Minibinder designs against a tRNA adenosine deaminase

The target is the tRNA(adenine(34)) deaminase of Halorientalis persicus, or possibly one domain of it.

Target sequence: MTGIDFDGFDHEAHMRAAFDLAREAAARGDEPFGSVLVRDDTVVMTESNRVNTESDIRRHPELDLAYRACNEFDPDERAEIVMYTSTEPCPMCAGGMARAGFEGVVYSVGGDEIAAFQGTEPSTRASEILDDTRVVGPVLNEEGRQIHDDFDW

The starting binder has 91 residues: NLFDDLEFLLDVLEHMIKHGANVSLKDVEDFYKDIVQLVDNNPGDYEEMKKELEDAFDDFFDEAEKNGGKASKSDLMFLYDQLEDIVDKYQ

In silico complex, binder last:
């Protein structure tokens, strides 16, 4: 498929970077979501929920990263990028990631698990929307779930 | 730019509809909230466009309610076409 060495990436280190961003959001009283973009096993972009001070309050760091990546990187560069995200992308985020053309996404906590925490119905799975993007999960699921167990939903 | 952001989100919606096996009313409702928030967060007088966007979503949800809380792929694509036309009108 693509020429990246996916299995050579430090998946756990990058997922823990996403967890750190989710915890930072939670500490501010925002919903605990964090995401990073990785190319050549190096973090190149990060996002978490932002507070009102920037007037860019989005529920979905995955979508924000997809949008920013489209502005910062060429299509060939984006095809080498893997997203690590604390939660499985919702359908809208998955659509944005498909438009960005990322090589893959690695998530910790599934959308069905998030729906259970929120008391809502599960959304369509990201793999049903991402045709050409690798979807891998759960990774470090228990650690990721702990962030949501600690959050006052 | 608001209109670049709106066009990106509409492209996302189109992809979601065409490729999502089970796009739900909740998925559309979440998308609606993001559109409204994007417009509200941009300075300028976009109240007329916002109302047209809101009306299109309201009509979509009203039809889905009449159909037992369900919407077909064609209903979703009709909504997309309306939103695209509205955004183009104010651009």
């Amino acid at each position: 498929m693509t020429g990246i060495d996916f299995d050579g990436f430090d998946h756990e280190a990058h997922m823990r970077a996403a967890f750190d961003l989710a915890r930072e959001a939670a500490a501010r009283g925002d919903e605990p979501f964090g995401s990073v973009l990785v190319r050549d096993d190096t973090v190149v972009m990060t996002e978490s929920n932002r507070v009102n001070t920037e007037s860019d309050i989005r529920r979905h760091p995955e979508l924000d990263l997809a949008y920013r990546a489209c502005n910062e990187f060429d299509p060939d560069e984006r095809a080498e990028i893997v997203m690590y995200t604390s939660t499985e992308p919702c359908p809208m985020c998955a659509g944005g990631m498909a438009r960005a053309g990322f090589e893959g996404v690695v998530y910790s906590v599934g959308g069905d698990e998030i729906a259970a925490f929120q008391g809502t119905e599960p959304s369509t799975r990201a793999s049903e929307i991402l045709d050409d993007t690798r979807v891998v999960g759960p990774v470090l699921n228990e650690e990721g779930r702990q962030i949501h167990d600690d959050f006052d939903w | 730019n608001l209109f670049d952001d709106l066009e990106f989100l509409l492209d996302v919606l189109e992809h979601m509809i065409k490729h999502g096996a089970n796009v739900s009313l909740k998925d559309v409702e979440d998308f609606y909230k993001d559109i409204v928030q994007l417009v509200d967060n941009n300075p300028g007088d976009y109240e007329e466009m916002k109302k047209e966007l809101e009306d299109a979503f309201d009509d979509f949800f009203d039809e889905a309610e009449k159909n037992g809380g369900k919407a077909s792929k064609s209903d979703l694509m009709f909504l997309y076409d309306q939103l695209e036309d509205i955004v183009d009108k104010y651009q």

The target's site combines helical surfaces, including Leu63, Tyr67, Met92, Gly95, Gly96 and Arg99, with loops around Arg58, Thr124 and Asp131. The binder meets it mainly through its first two helices. All structures and binding effects here are computed predictions, not experimental measurements. Mutations always refer to the binder, and each design is built on and compared with the current lead, initially the starting sequence.

Design 1. V12A trims a valine lying against the target's Met92, Gly95 and Gly96, and K33Q replaces a lysine with no steady contact. The pair is predicted to strengthen binding and becomes the current lead. Ala12 keeps only Gly95, while Gln33 grazes target Arg59. Binder Phe8 gains target Arg99, although binder Asp30 loses its salt bridge to Arg59. A small side chain may let the helix settle against the glycines, but neither mutation is tested alone.

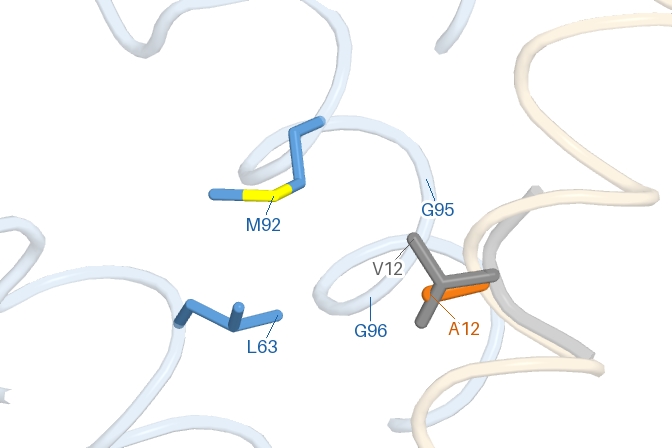
V12A near target Leu63, Met92, Gly95 and Gly96, with the old side chain gray, the new one orange and target residues blue. These views use one predicted model apiece and draw its polar contacts as dashes; the text goes by what most predictions agree on, which may be fewer bonds.

Design 2. F8L changes a ring resting on target Leu63, Ala66, Tyr67, Gly96 and Arg99. A12K changes the residue facing Gly95, and F31Y the one against Met92. The predicted effect is strongly negative, and no reliable bound arrangement emerges. Leucine may underfill the ring's pocket, and a long, charged lysine probably fits poorly against Gly95.

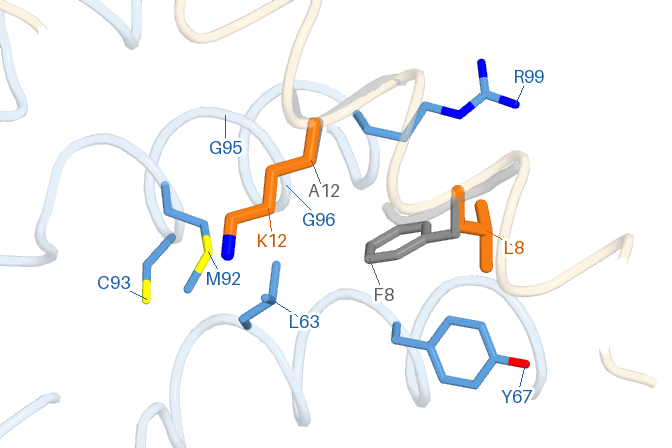
F8L and A12K overlaid on the earlier pose, near target Leu63, Tyr67, Met92, Gly95, Gly96 and Arg99.

Design 3. D11T replaces the salt-bridge partner of target Arg99, while A12E and D30Y alter residues touching target Gly95 and Met92, respectively. This is a far poorer predicted binder, which cannot be placed with confidence. Losing the charge pair and crowding glutamate against the target helix are both plausible causes.

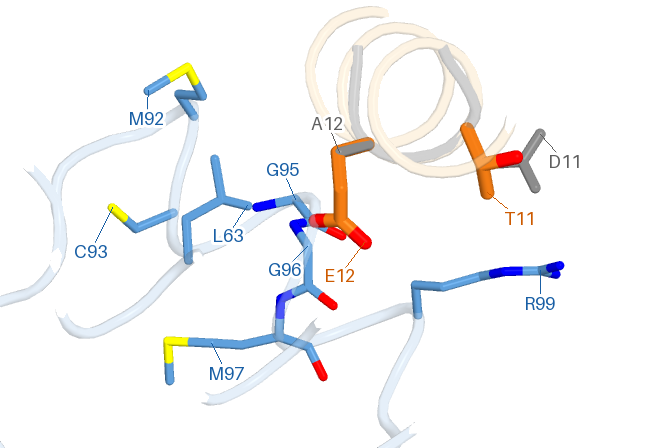
A12E and D11T overlaid on the earlier pose, near target Leu63, Met92, Gly95, Gly96 and Arg99.

Design 4. D5R changes a hydrogen-bond partner of target Tyr67, D11K reverses the charge paired with Arg99, and N22G alters a residue whose hydrogen bond to Thr124 involves the backbone. Together they are predicted to destabilize the complex severely, leaving its geometry uncertain. Repulsion between binder Lys11 and target Arg99 could contribute, as could a more flexible binder loop.

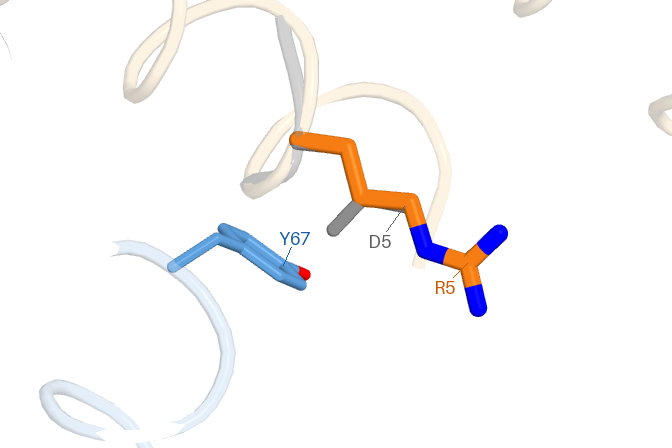
D5R overlaid on the earlier pose, beside target Tyr67.

Design 5. F8I replaces the ring beside target Leu63 and Tyr67, and A12V restores valine opposite Gly95. The result is expected to be a much weaker binder, with no dependable pose. Because the starting design accommodates Val12, suspicion falls mainly on Ile8, whose branched side chain probably cannot cover the same surface as phenylalanine.

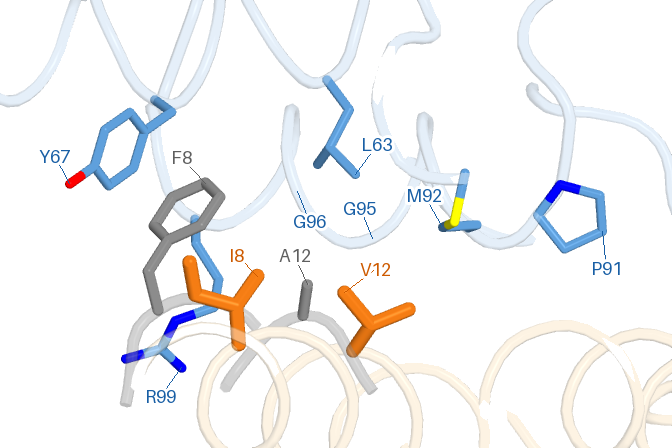
F8I and A12V near target Leu63, Tyr67, Met92, Gly95, Gly96 and Arg99.

Design 6. H19K replaces a histidine that touches target Ile129 and hydrogen-bonds to Asp131. N41D and L53M change residues without steady contacts. The combination is predicted to stabilize the complex, and all three carry forward. Lys19 keeps Ile129 and forms a salt bridge with Asp131, Asp41 brushes target Ser55 and Asp56, and Met53 stays off the interface. The binder also shifts, bringing its Leu9, Leu13 and Ala21 onto the target. The new charge pair may help, though it cannot be separated from the other changes.

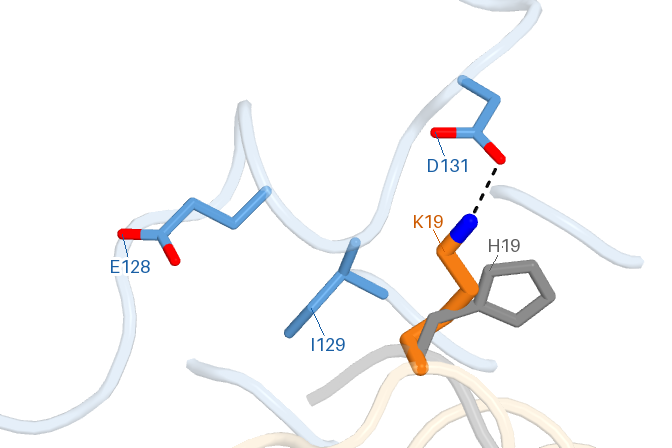
H19K beside target Glu128, Ile129 and Asp131.

Design 7. D30L replaces an aspartate that now only skims target Arg59 and His60, and I35L changes a residue with no steady contact. Binding is predicted to weaken. Neither leucine engages the target, and binder Leu9 and Ala21 lose their packing, although binder Asp27 regains target Pro91. In this pose, Leu30 seems to find no nonpolar partner, and Leu35 might disturb the binder's own packing.

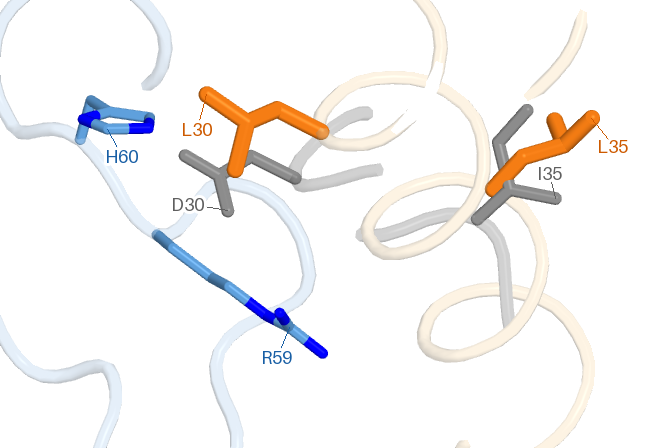
D30L and I35L, with target Arg59 and His60.

Design 8. D34V alone replaces another aspartate at the fringe of target Arg59 and His60. The predicted effect is strongly positive, making this the current lead. Val34 nestles against target Ile57, Arg58 and Met92. The pose shifts again: binder His15 reaches target Arg99 and binder Ala21 gains a backbone hydrogen bond with Glu128, while binder Leu9, Leu13 and Met16 give up some packing. Valine likely suits this patch because it covers nonpolar surface without the cost of burying a charge.

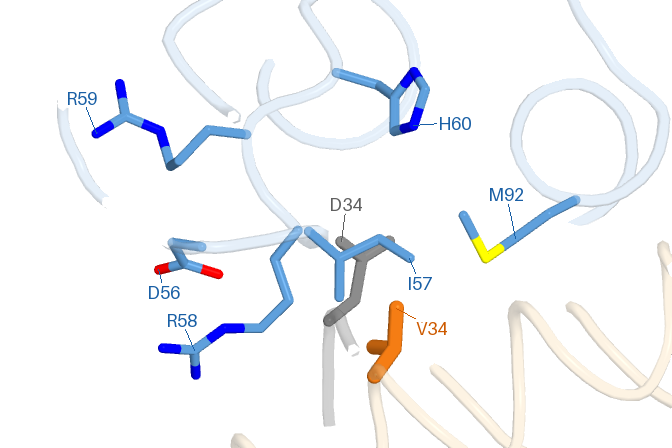
D34V among target Asp56, Ile57, Arg58, Arg59, His60 and Met92.

Design 9. G20S adds a small side chain to a loop residue that lightly touches target Thr124, Glu128 and Ile129. Predicted binding is essentially unchanged, so the current lead stays. Ser20 makes the same faint contacts, and binder His15 loses target Gly95. The hydroxyl apparently finds no useful partner.

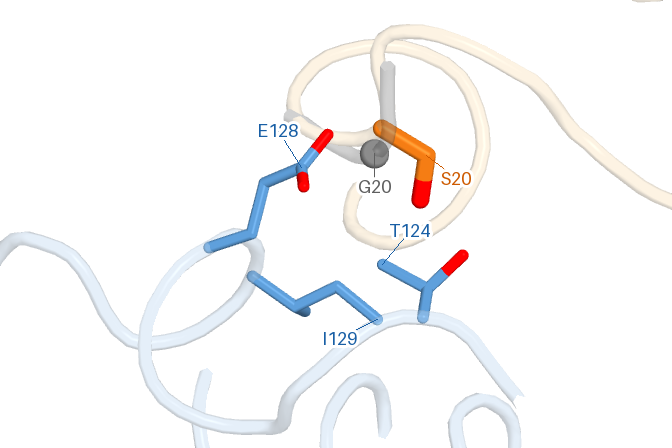
G20S near target Thr124, Glu128 and Ile129.

Design 10. F8V shrinks the ring whose pocket now includes target Cys70, G20K enlarges the loop glycine near Glu128, and F31V shrinks the ring on Met92. These mutations are predicted to weaken binding greatly, and no trustworthy complex is obtained. Removing both aromatic side chains probably sacrifices too much packing, though Lys20 may also contribute.

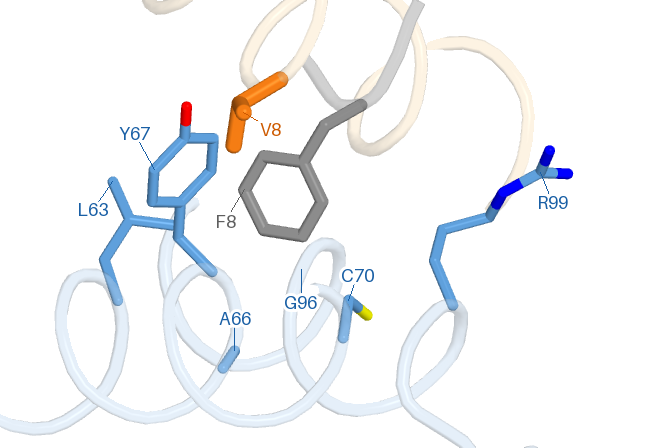
F8V with target Leu63, Ala66, Tyr67, Cys70, Gly96 and Arg99.

Design 11. F8Y adds a hydroxyl to the same ring, D30N neutralizes an aspartate now against target Met92, and L38A shortens a leucine grazing Arg58. This is a poorer predicted binder, and it is set aside. Tyr8 keeps most of the pocket and hydrogen-bonds to the target backbone at Leu63 and Tyr67, but loses Cys70. Asn30 only brushes target Ile57 and Met92, and Ala38 remains marginal. An aromatic ring seems to preserve the pose, while the added hydrogen bonding does not ensure a net gain.

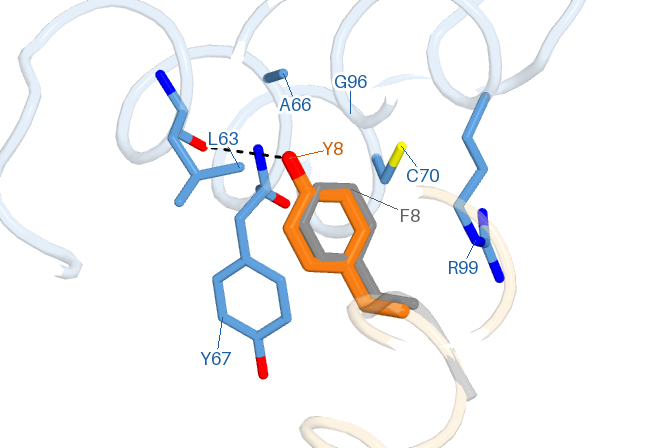
F8Y with target Leu63, Ala66, Tyr67, Cys70, Gly96 and Arg99.

Design 12. K19L replaces the lysine that lies on target Ile129 and pairs with Asp131, and L38T changes the leucine at the edge of Arg58. The design is expected to be a stronger binder and becomes the current lead. Leu19 touches both Ile129 and Asp131 without a salt bridge, and Thr38 still only grazes Arg58. Binder Ala21 trades its hydrogen bond with target Glu128 for packing. The contacts do not explain the gain, but suggest that the salt bridge is dispensable.

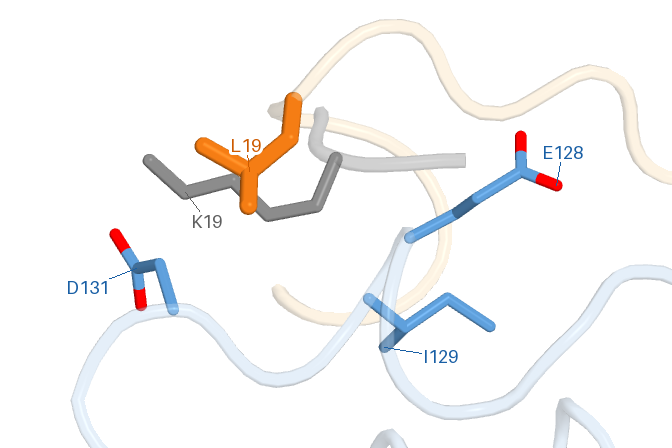
K19L beside target Glu128, Ile129 and Asp131.

Design 13. L19K restores lysine beside target Ile129 and Asp131, and D30L replaces the aspartate on Met92. Q37R changes a glutamine that touches target Asp56 and hydrogen-bonds to the backbone of Ser55 and Ile57. The set is predicted to stabilize the complex and is carried forward. Lys19 regains its salt bridge, and Leu30 lies against Ile57 and Met92. Arg37 keeps the Ser55 bond and forms a salt bridge with Asp56, despite nearing the like-charged Arg58. Unlike in design 7, Leu30 has nonpolar partners, perhaps because of the shift that came with Val34. Any of the three mutations could contribute.

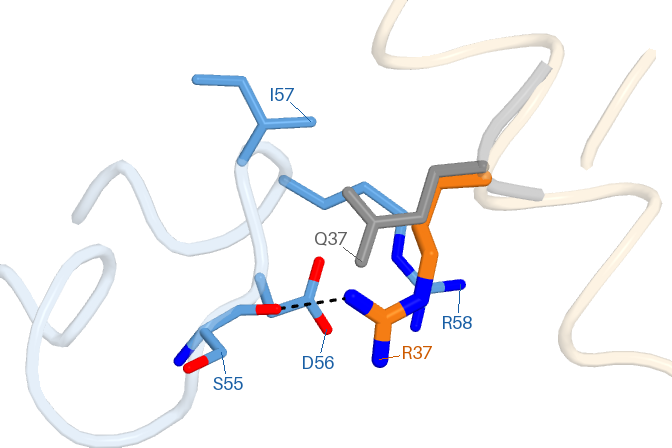
Q37R beside target Ser55, Asp56, Ile57 and Arg58.

Design 14. A21D changes the loop residue with a backbone hydrogen bond to target Glu128, and A71L changes one with no steady contact. The predicted effect is neutral, and neither is kept. Asp21 retains the bond but brings negative charge near Glu128, while Leu71 stays clear of the target. Binder Val23 gains a backbone hydrogen bond with target Thr124, which may offset the repulsion.

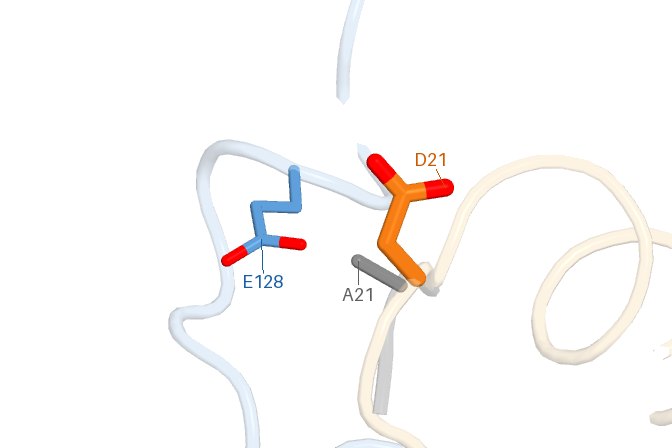
A21D beside target Glu128.

Design 15. E63A replaces a glutamate in the binder's third helix that has no steady target contact. Predicted binding stays about the same, and the current lead is retained. Ala63 also makes no contact, which likely explains the indifference.

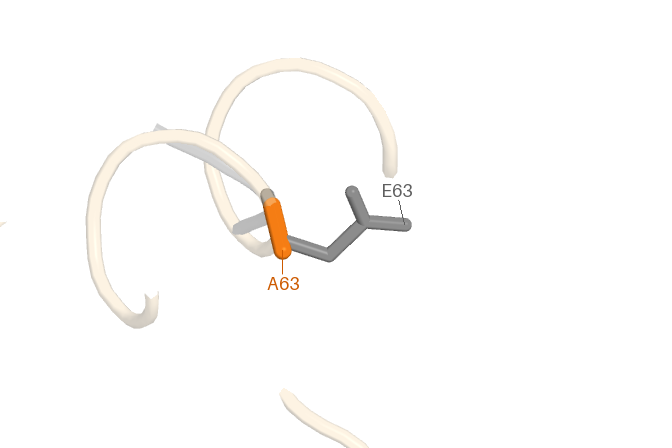
E63A, with no target residue close enough to draw.

The best overall is design 13, a far better predicted binder than the start, with a confidently modelled interface. It carries V12A, H19K, D30L, K33Q, D34V, Q37R, L38T, N41D and L53M.

Final sequence: NLFDDLEFLLDALEHMIKKGANVSLKDVELFYQVIVRTVDDNPGDYEEMKKEMEDAFDDFFDEAEKNGGKASKSDLMFLYDQLEDIVDKYQ

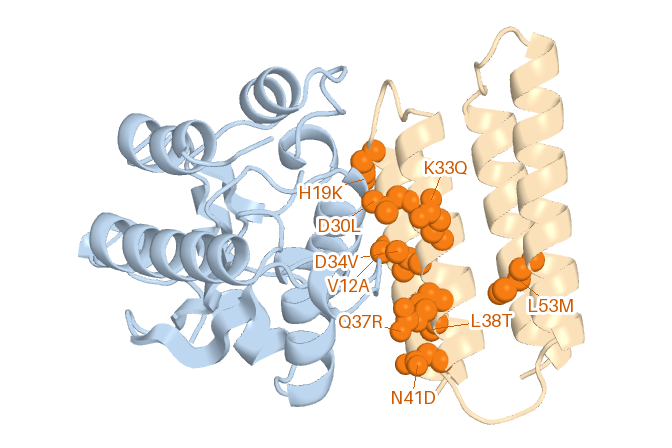
The final complex, with the target pale blue, the binder pale orange and side chains that differ from the start as orange spheres.

On the binder's first helix, the predictions favor phenylalanine at position 8, filling the target pocket around Leu63, Tyr67 and Cys70, and a small residue at 12, facing Gly95. They also favor retaining Asp5 by target Tyr67 and Asp11 by Arg99. Position 19 accepts lysine or leucine against target Ile129 and Asp131, and the following loop holds Thr124 and Glu128 through backbone hydrogen bonds.

On the second helix, the predictions favor nonpolar cover for target Ile57 and Met92. Val34 has the clearest support, joined by Phe31 and, once the pose allows, Leu30. Beside them, binder Arg37 and Asp41 pair with target Asp56 and Arg58. The choices to avoid are aliphatic residues at 8, long charged residues at 12, loss of the acid at 11 and aspartate at 34, although only the last is tested in isolation.